The starting design is an 84-residue minibinder that lays its third strand alongside a strand of its target, an RNA-binding protein from unclassified Flavobacteriaceae. Every structure and outcome here comes from computation rather than measurement.

Target sequence: MKPTPAIDAFWKRFLKSHGISNHPCPVVFYFCDNRHDADTCAALVVAGIKQATAPSQWWFDKHKEALPRIGEYSVITNWSGEPQAVIQTAAVMVVPFGQVDAAFAYAEGEGDRSLAEWQRVHRSYYAREIGCNESKITNEFKVVCHRFRCIFSD

Starting binder: GTISFFAKKANGPFYVTIEYDEDGNVLLLKLDKVDELPEDYPSDVKKQTYKVPGLKVEYELLSENKLRITATNKDGDEEIYTLS

This is the structural model for those sequences.
């Protein structure tokens, strides 16, 4: 997503508030694939409840995007592209779907925060993203387990 | 920099890759399911240590399906990954 004037202004408010003199505006994104979920997830990040996200490795490969790295900043928007939070990457694990554990599912902070619900929701999500049957989202399907901290909102 | 090694737990062997920077700060970990371990992989290994300049990586099998991977840089900073 390209930075808008609103995103750029938000990023500069973050830099000033944290005493950072020069840093280019980072990767900007919203969560999920619809307005309701994107807006809900952004609010959960601001509340400190959502501390992780799990995009597919397939998405990064398809779009030729670099994986997140520990220490990197990102700007989270809502569905409409309005800036909501600055997050900083705390951990990145690229693992098979079957290796995602309950601690990560809890950190993602969605639904009832259980591993079982996480698996059901994410298998459905990845299948929609790729355009395949859910049976193709096997335990070997690669998931990017991206942990982060919300470090700024206003 | 990268370091890669095989790891075994009850639900199958894995190939682990850790990416790190010049100061030994871990950037990410990748875990790949593999079909088989090398022929000479020890059958009873519960702990293994790997060293590269600036980073020590320790693999420990905590239970039949639970691995702990600890990456320690020269300053003593640790990144710990638990796989179950």
């Amino acid at each position: 997503m390209k930075p808008t004037p609103a995103i750029d202004a938000f990023w500069k408010r973050f830099l000033k508030s944290h005493g950072i003199s020069n840093h280019p505006c980072p990767v900007v994104f919203y969560f999920c694939d619809n307005r309701h979920d994107a807006d809900t997830c952004a609010a959960l990040v601001v509340a400190g409840i959502k501390q992780a996200t799990a995009p597919s490795q397939w998405w990064f490969d398809k779009h030729k995007e670099a994986l997140p790295r520990i220490g990197e900043y990102s700007v989270i928007t809502n569905w409409s592209g309005e800036p909501q939070a600055v997050i900083q990457t705390a951990a990145v694990m690229v693992v098979p779907f079957g290796q995602v554990d309950a601690a990560f599912a809890y950190a993602e902070g969605e639904g009832d925060r259980s591993l079982a619900e996480w698996q059901r929701v994410h298998r459905s999500y990845y299948a929609r993203e790729i355009g395949c049957n859910e049976s193709k989202i096997t335990n070997e399907f690669k998931v990017v387990c991206h942990r982060f901290r919300c470090i700024f909102s206003d | 920099g990268t370091i890669s090694f095989f790891a075994k737990k009850a639900n199958g062997p894995f190939y682990v890759t850790i990416e790190y920077d010049e100061d030994g700060n871990v950037l990410l970990l990748k875990l790949d399911k593999v079909d088989e371990l090398p022929e000479d992989y020890p059958s009873d290994v519960k702990k293994q240590t790997y060293k590269v300049p600036g980073l020590k990586v320790e693999y420990e099998l905590l239970s039949e399906n639970k691995l702990r991977i600890t990456a320690t840089n020269k300053d003593g900073d640790e990144e710990i990954y638990t796989l179950s």

Binder Leu29 and Leu31 form backbone hydrogen bonds with the target strand carrying Val92 and Val94, and binder Leu27 extends the pairing to Ile70 in a target loop. Binder Leu28 rests against target Leu67, Arg69 and Val92, while binder Leu29, Tyr81 and Leu83 gather around target Met93. Salt bridges join binder Glu19 to target Arg69 and binder Asp32 to target Lys142. Binder Lys9 and Phe14 both meet target Gln99.

All mutations are in the binder. Each candidate is compared with the reference, the best design so far, which is initially the starting design.

## Candidate 1: positions 14 and 82

Q: What happens with Phe14→Arg in the second strand and Thr82→Ser in the seventh?

A: The pair is predicted to be harmful, and the binder can no longer be placed reliably. Phe14 lies against target Gln99, whereas Thr82 only grazes target Asp101. Trading a flat ring for a flexible, charged chain seems the likelier cause, though neither mutation is tested alone.

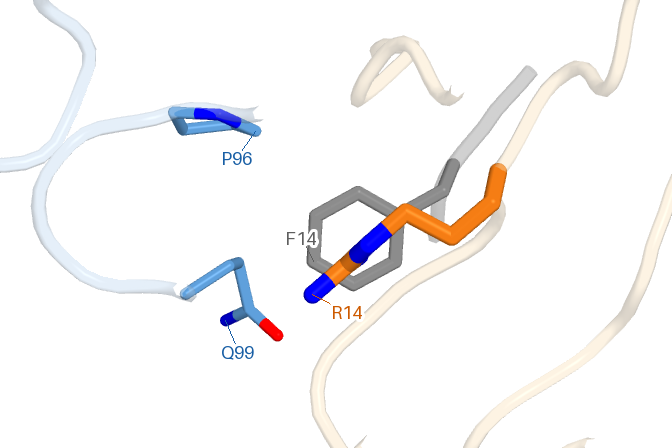
Phe14→Arg near target Pro96 and Gln99, with the old side chain gray, the new one orange and target residues blue. In every panel, a dashed line is a polar contact in that particular model; some don't hold up in repeat predictions, and the text doesn't count them.

## Candidate 2: position 31

Q: Does Leu31→Ile, a swap of isomers in the third strand, matter?

A: It is predicted to be harmless, with no gain, so the reference keeps leucine. Isoleucine preserves the backbone bond to target Val94 and the packing against Val95 and Pro96, dropping only the Gln99 contact. Either hydrophobic shape apparently serves.

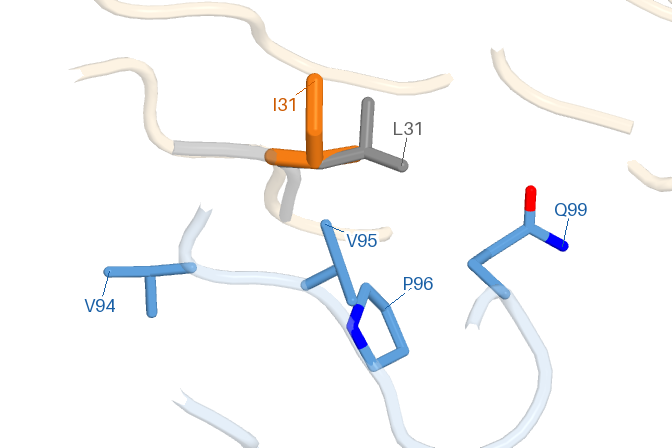
Leu31→Ile beside target Val94, Val95, Pro96 and Gln99.

## Candidate 3: position 19

Q: How does Glu19→Asp fare in the second strand?

A: This mutation is predicted to be harmful. Glu19 forms a salt bridge with target Arg69, and with aspartate no dependable bound arrangement emerges. The charge is the same but the side chain is one carbon shorter, suggesting that reach matters.

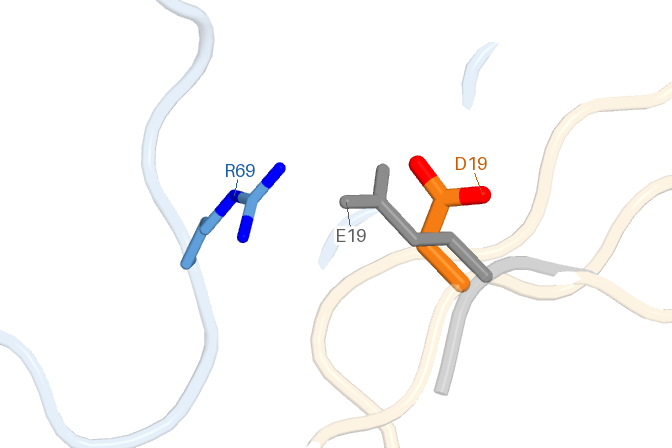
Glu19→Asp with target Arg69.

## Candidate 4: positions 32 and 84

Q: What about Asp32→Glu in the third strand, with Ser84→Leu at the chain's end?

A: Together they are predicted to be harmful, leaving the binder's placement uncertain. A longer acid might disturb Asp32's bridge to target Lys142. Alternatively, leucine might suit the polar surroundings poorly where Ser84 brushes target Gly98, Gln99 and Asp101.

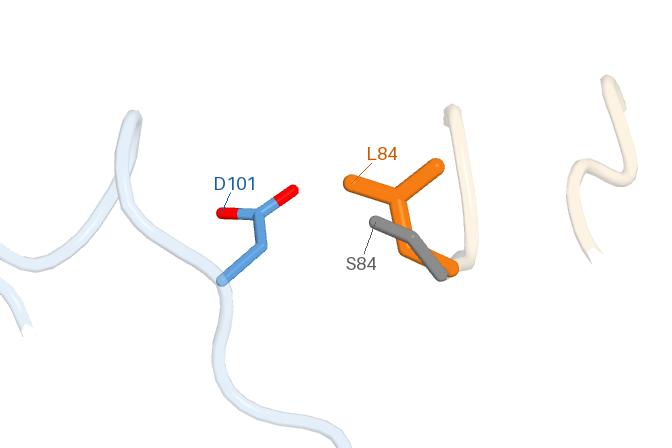
Ser84→Leu near target Asp101.

## Candidate 5: positions 14 and 32

Q: Suppose Phe14→Arg comes with Asp32→Leu?

A: The prediction is that this is harmful, and no convincing complex forms in the model. The candidate gives up both the ring against target Gln99 and the acid facing target Lys142. Either loss could be responsible.

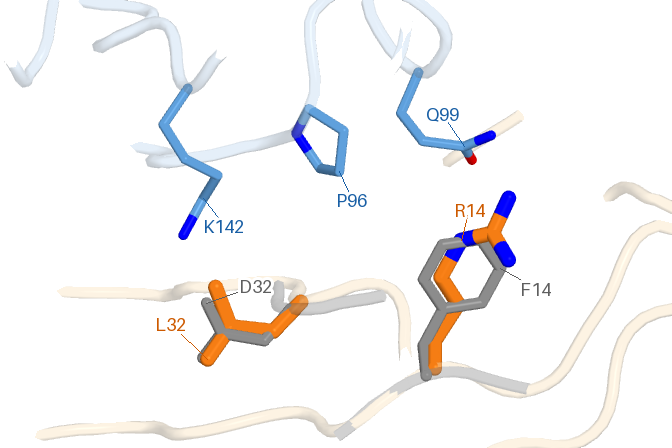
Asp32→Leu and Phe14→Arg overlaid on the earlier design's pose, with target Pro96, Gln99 and Lys142.

## Candidate 6: positions 19 and 51

Q: What follows from pairing Glu19→Asp with Lys51→Asp in the fourth strand?

A: The combination is predicted to be harmful, with no settled binding position. Lys51 has no consistent target partner, and Glu19→Asp is unfavorable alone, so the shorter reach toward target Arg69 may be explanation enough.

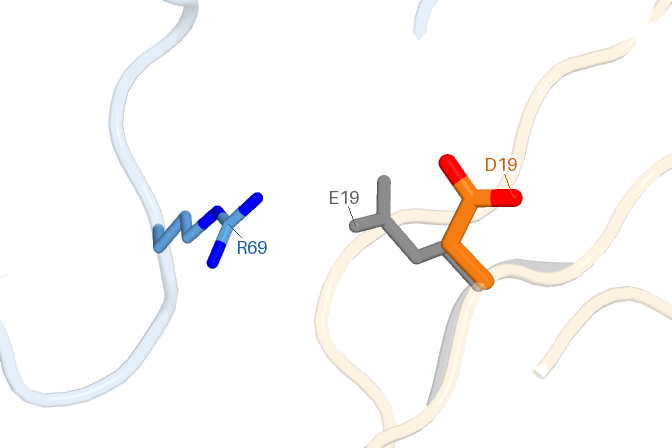
Glu19→Asp beside target Arg69.

## Candidate 7: positions 30 and 31

Q: How does the third strand respond to Lys30→Arg and Leu31→Asn?

A: These mutations are predicted to be harmful, and the docking becomes unreliable. In the reference, Lys30 leans on target Val94, and Leu31 covers target Val95 and Pro96. Since isoleucine is tolerated at 31, polar asparagine on that hydrophobic patch is a plausible cause, although arginine may contribute.

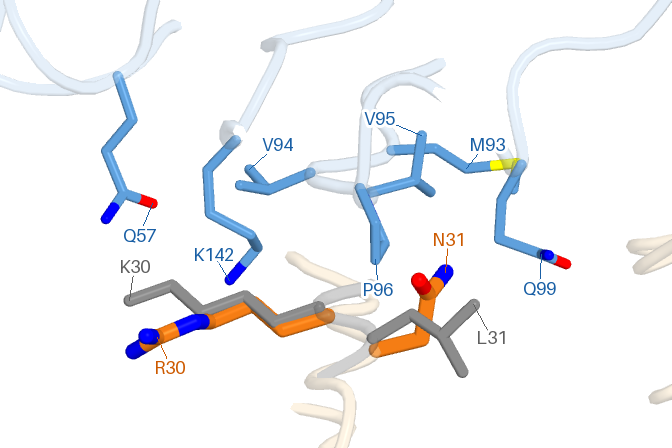
Leu31→Asn and Lys30→Arg overlaid on the earlier design's pose, with target Val94, Val95, Pro96 and Lys142 among the residues drawn.

## Candidate 8: positions 29 and 30

Q: And Leu29→Met with Lys30→Glu, in the same strand?

A: This pair is predicted to be helpful and enters the reference. Met29 keeps both backbone bonds and the contact with target Met93, although binder Leu83 loses its own contact there. Glu30 still lies against target Val94 and adds a salt bridge to Lys142. Replacing a positive charge with a negative one near that lysine could explain the gain, but methionine's share is unknown.

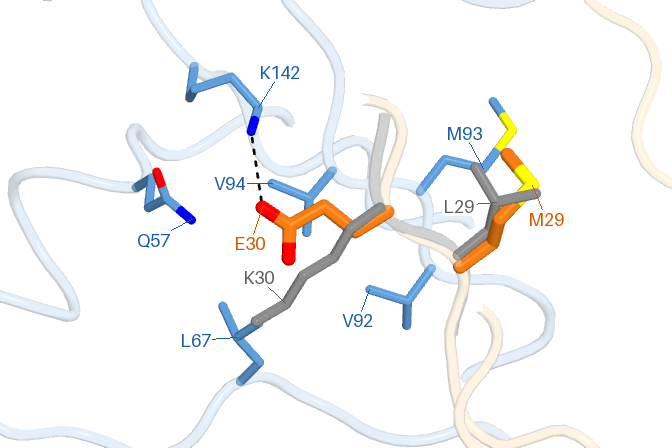
Leu29→Met and Lys30→Glu with target Gln57, Leu67, Val92, Met93, Val94 and Lys142.

## Candidate 9: position 27

Q: What does Leu27→Thr do, early in the third strand?

A: It is predicted to be severely harmful, and the model finds no trustworthy placement. Leu27 lies along target Arg69 while its backbone bonds to Ile70. Threonine, shorter and more polar, probably cannot cover the arginine's hydrocarbon stem as leucine does.

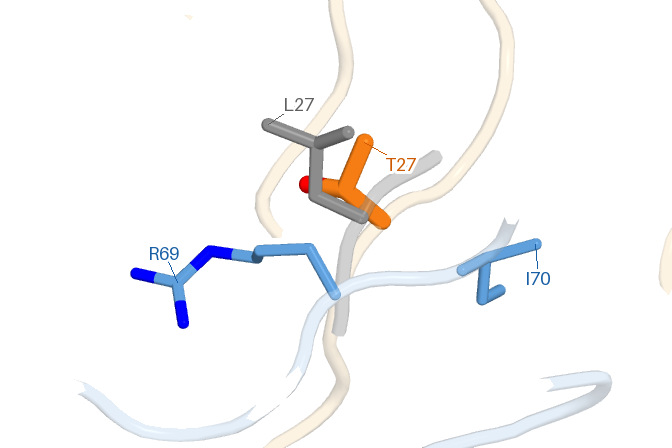
Leu27→Thr near target Arg69 and Ile70.

## Candidate 10: position 81

Q: What comes of removing a hydroxyl from the seventh strand with Tyr81→Phe?

A: The change is predicted to be helpful, and Phe81 is carried forward. Both rings touch target Met93, and binder Leu83 now regains its contact with that residue. A wholly nonpolar ring may let this hydrophobic cluster close more snugly.

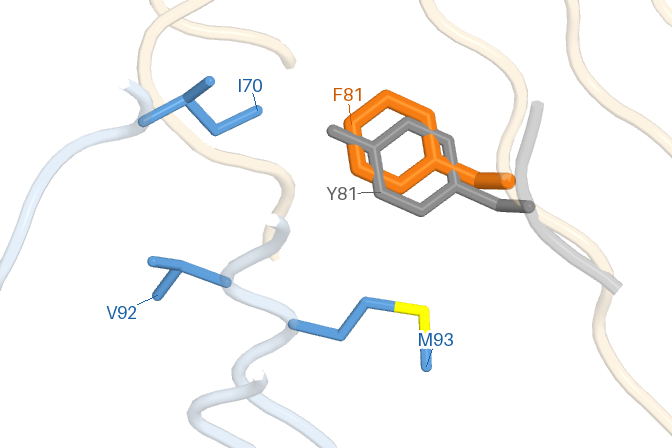
Tyr81→Phe with target Ile70, Val92 and Met93.

## Candidate 11: position 19

Q: How does Glu19→Asp behave in the updated reference?

A: Once more it is predicted to be harmful. This time the binder can be placed, but Asp19 has no lasting target contact and the bridge to target Arg69 is gone. That supports the inference that aspartate is too short.

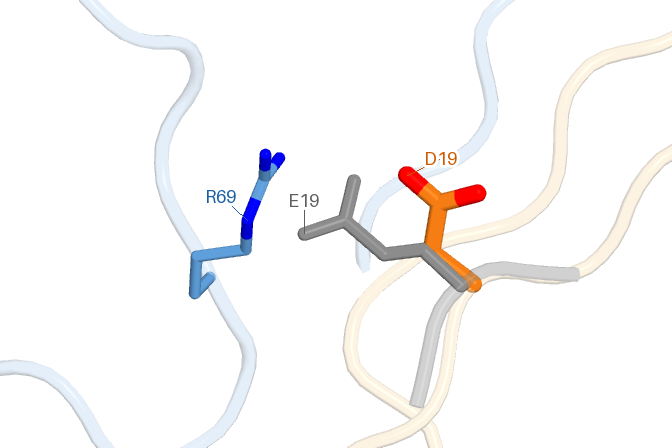
Glu19→Asp and target Arg69.

## Candidate 12: positions 27 and 82

Q: What should we expect from Leu27→Ile with Thr82→Lys?

A: The two are predicted to be harmful together. Ile27 still touches target Arg69 but loses the backbone bond to Ile70, and binder Leu28 slips off that arginine. Position 82 only skims target Met93 before and after. Isoleucine's branching next to the backbone may shift the strand, though the lysine cannot be ruled out.

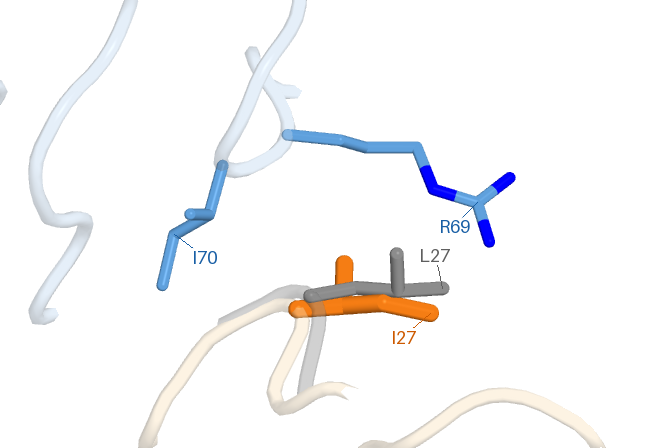
Leu27→Ile beside target Arg69 and Ile70.

## Candidate 13: positions 11 and 51

Q: What if the loop mutation Asn11→Thr accompanies Lys51→Asp?

A: This candidate is predicted to be helpful, and both mutations join the reference. Where Asn11 scarcely reaches target Gln99, Thr11 forms a hydrogen bond with it. Position 51 has no regular target contact either way. The new bond is the visible explanation, but an effect of the charge reversal remains possible.

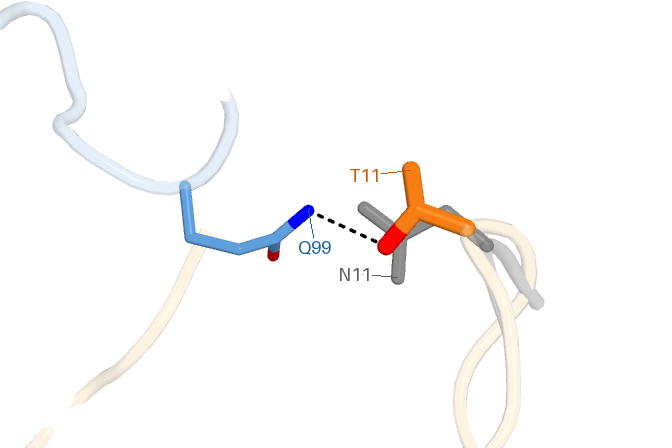
Asn11→Thr near target Gln99.

## Candidate 14: positions 11 and 82

Q: Where do Thr11→Ser and Thr82→Leu lead?

A: They are predicted to be harmless but no better, so the reference stands. Serine keeps the hydrogen bond to target Gln99, suggesting that a small hydroxyl side chain suffices. Leu82, like threonine, hardly meets target Met93 and Asp101. Nearby, binder Ser84 trades packing against target Asp101 for a hydrogen bond.

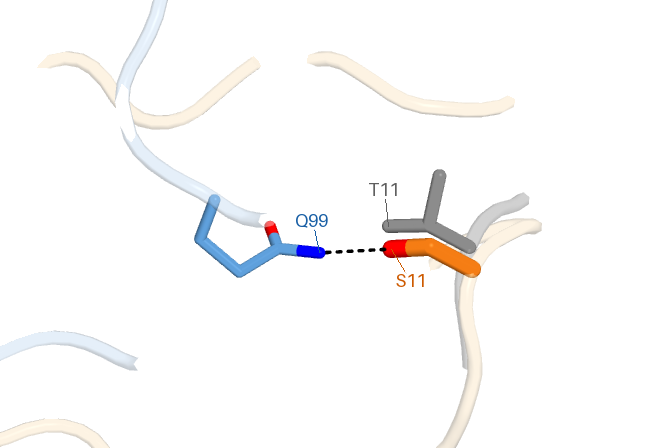
Thr11→Ser with target Gln99.

## Candidate 15: position 13

Q: Does Pro13→Lys in the second strand make a difference?

A: Yes, it is predicted to be helpful, and the reference adopts Lys13. Neither residue steadily touches the target, so contacts do not explain the result. Proline constrains the backbone and lacks an amide hydrogen, so its removal might benefit the binder's own strand.

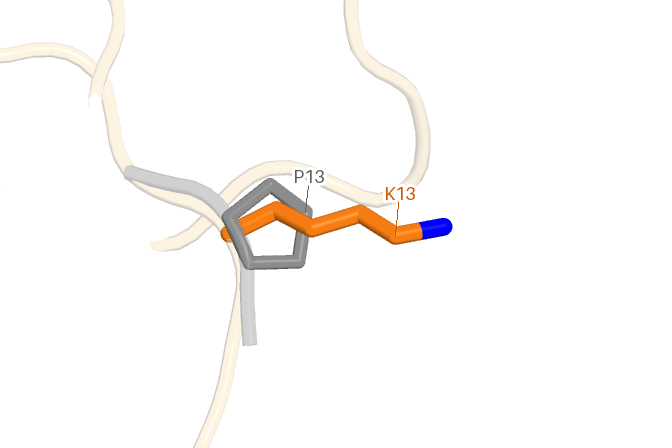
Pro13→Lys, with no target residue near enough to draw.

## Candidate 16: position 27

Q: What is the effect of an aromatic ring, introduced by Leu27→Tyr?

A: The mutation is predicted to be very harmful. Tyr27 retains both the packing against target Arg69 and the backbone bond to Ile70, yet binder Glu19 loses its bridge to that arginine. The larger ring may push the charged partners apart, so a mutation can keep its own contacts and still cost a neighbor's.

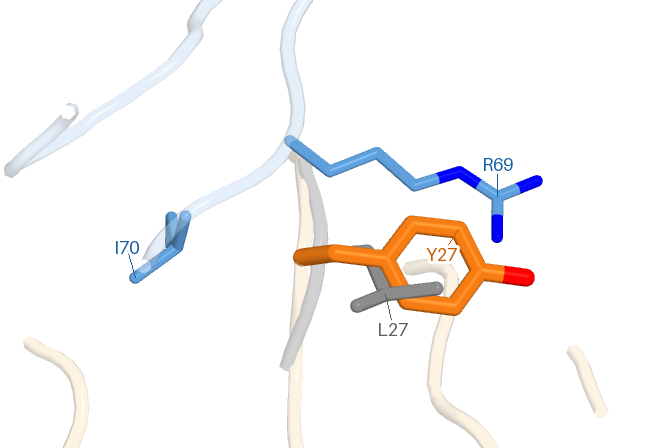
Leu27→Tyr next to target Arg69 and Ile70.

## The resulting design

The best design overall is candidate 15: GTISFFAKKATGKFYVTIEYDEDGNVLLMELDKVDELPEDYPSDVKKQTYDVPGLKVEYELLSENKLRITATNKDGDEEIFTLS

It carries Asn11→Thr, Pro13→Lys, Leu29→Met, Lys30→Glu, Lys51→Asp and Tyr81→Phe, and is predicted to be far better than the start. Its confidently modelled interface also shows binder Lys33 in a salt bridge with target Glu140, binder Glu79 against target Ile70, and a backbone hydrogen bond linking binder Ser84 with target Asp101.

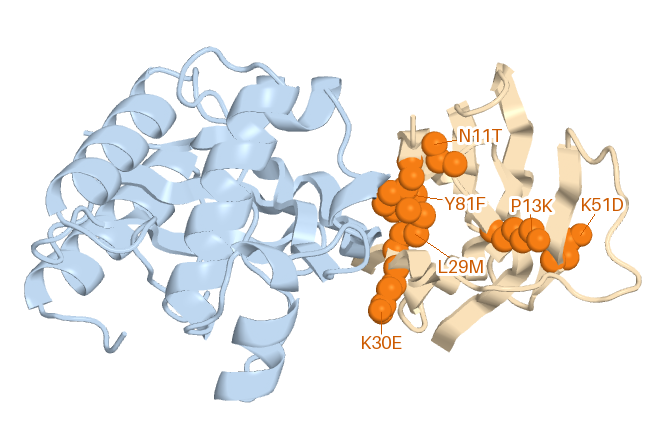
The final complex, with the target pale blue, the binder pale orange and side chains that differ from the start as orange spheres.

For this target, the predictions favor a binder strand, positions 27 to 31, that bonds backbone to backbone with target Ile70, Val92 and Val94. Its side chains are mostly hydrophobic: leucine at 27 and 28, methionine or leucine at 29, and leucine or isoleucine at 31. Binder Phe81 and Leu83 complete the nonpolar cover over target Met93.

Around that core, they favor glutamate at 19 to reach target Arg69, and no proline at 13. With less certainty, because the mutations come in pairs, they favor Glu30 and Asp32 facing target Lys142, and a small hydroxyl at 11 with Phe14 beside target Gln99. The changes they most clearly advise against are shortening Glu19 and replacing Leu27 with a small polar or bulky aromatic residue; arginine at 14 and asparagine at 31 are also suspect.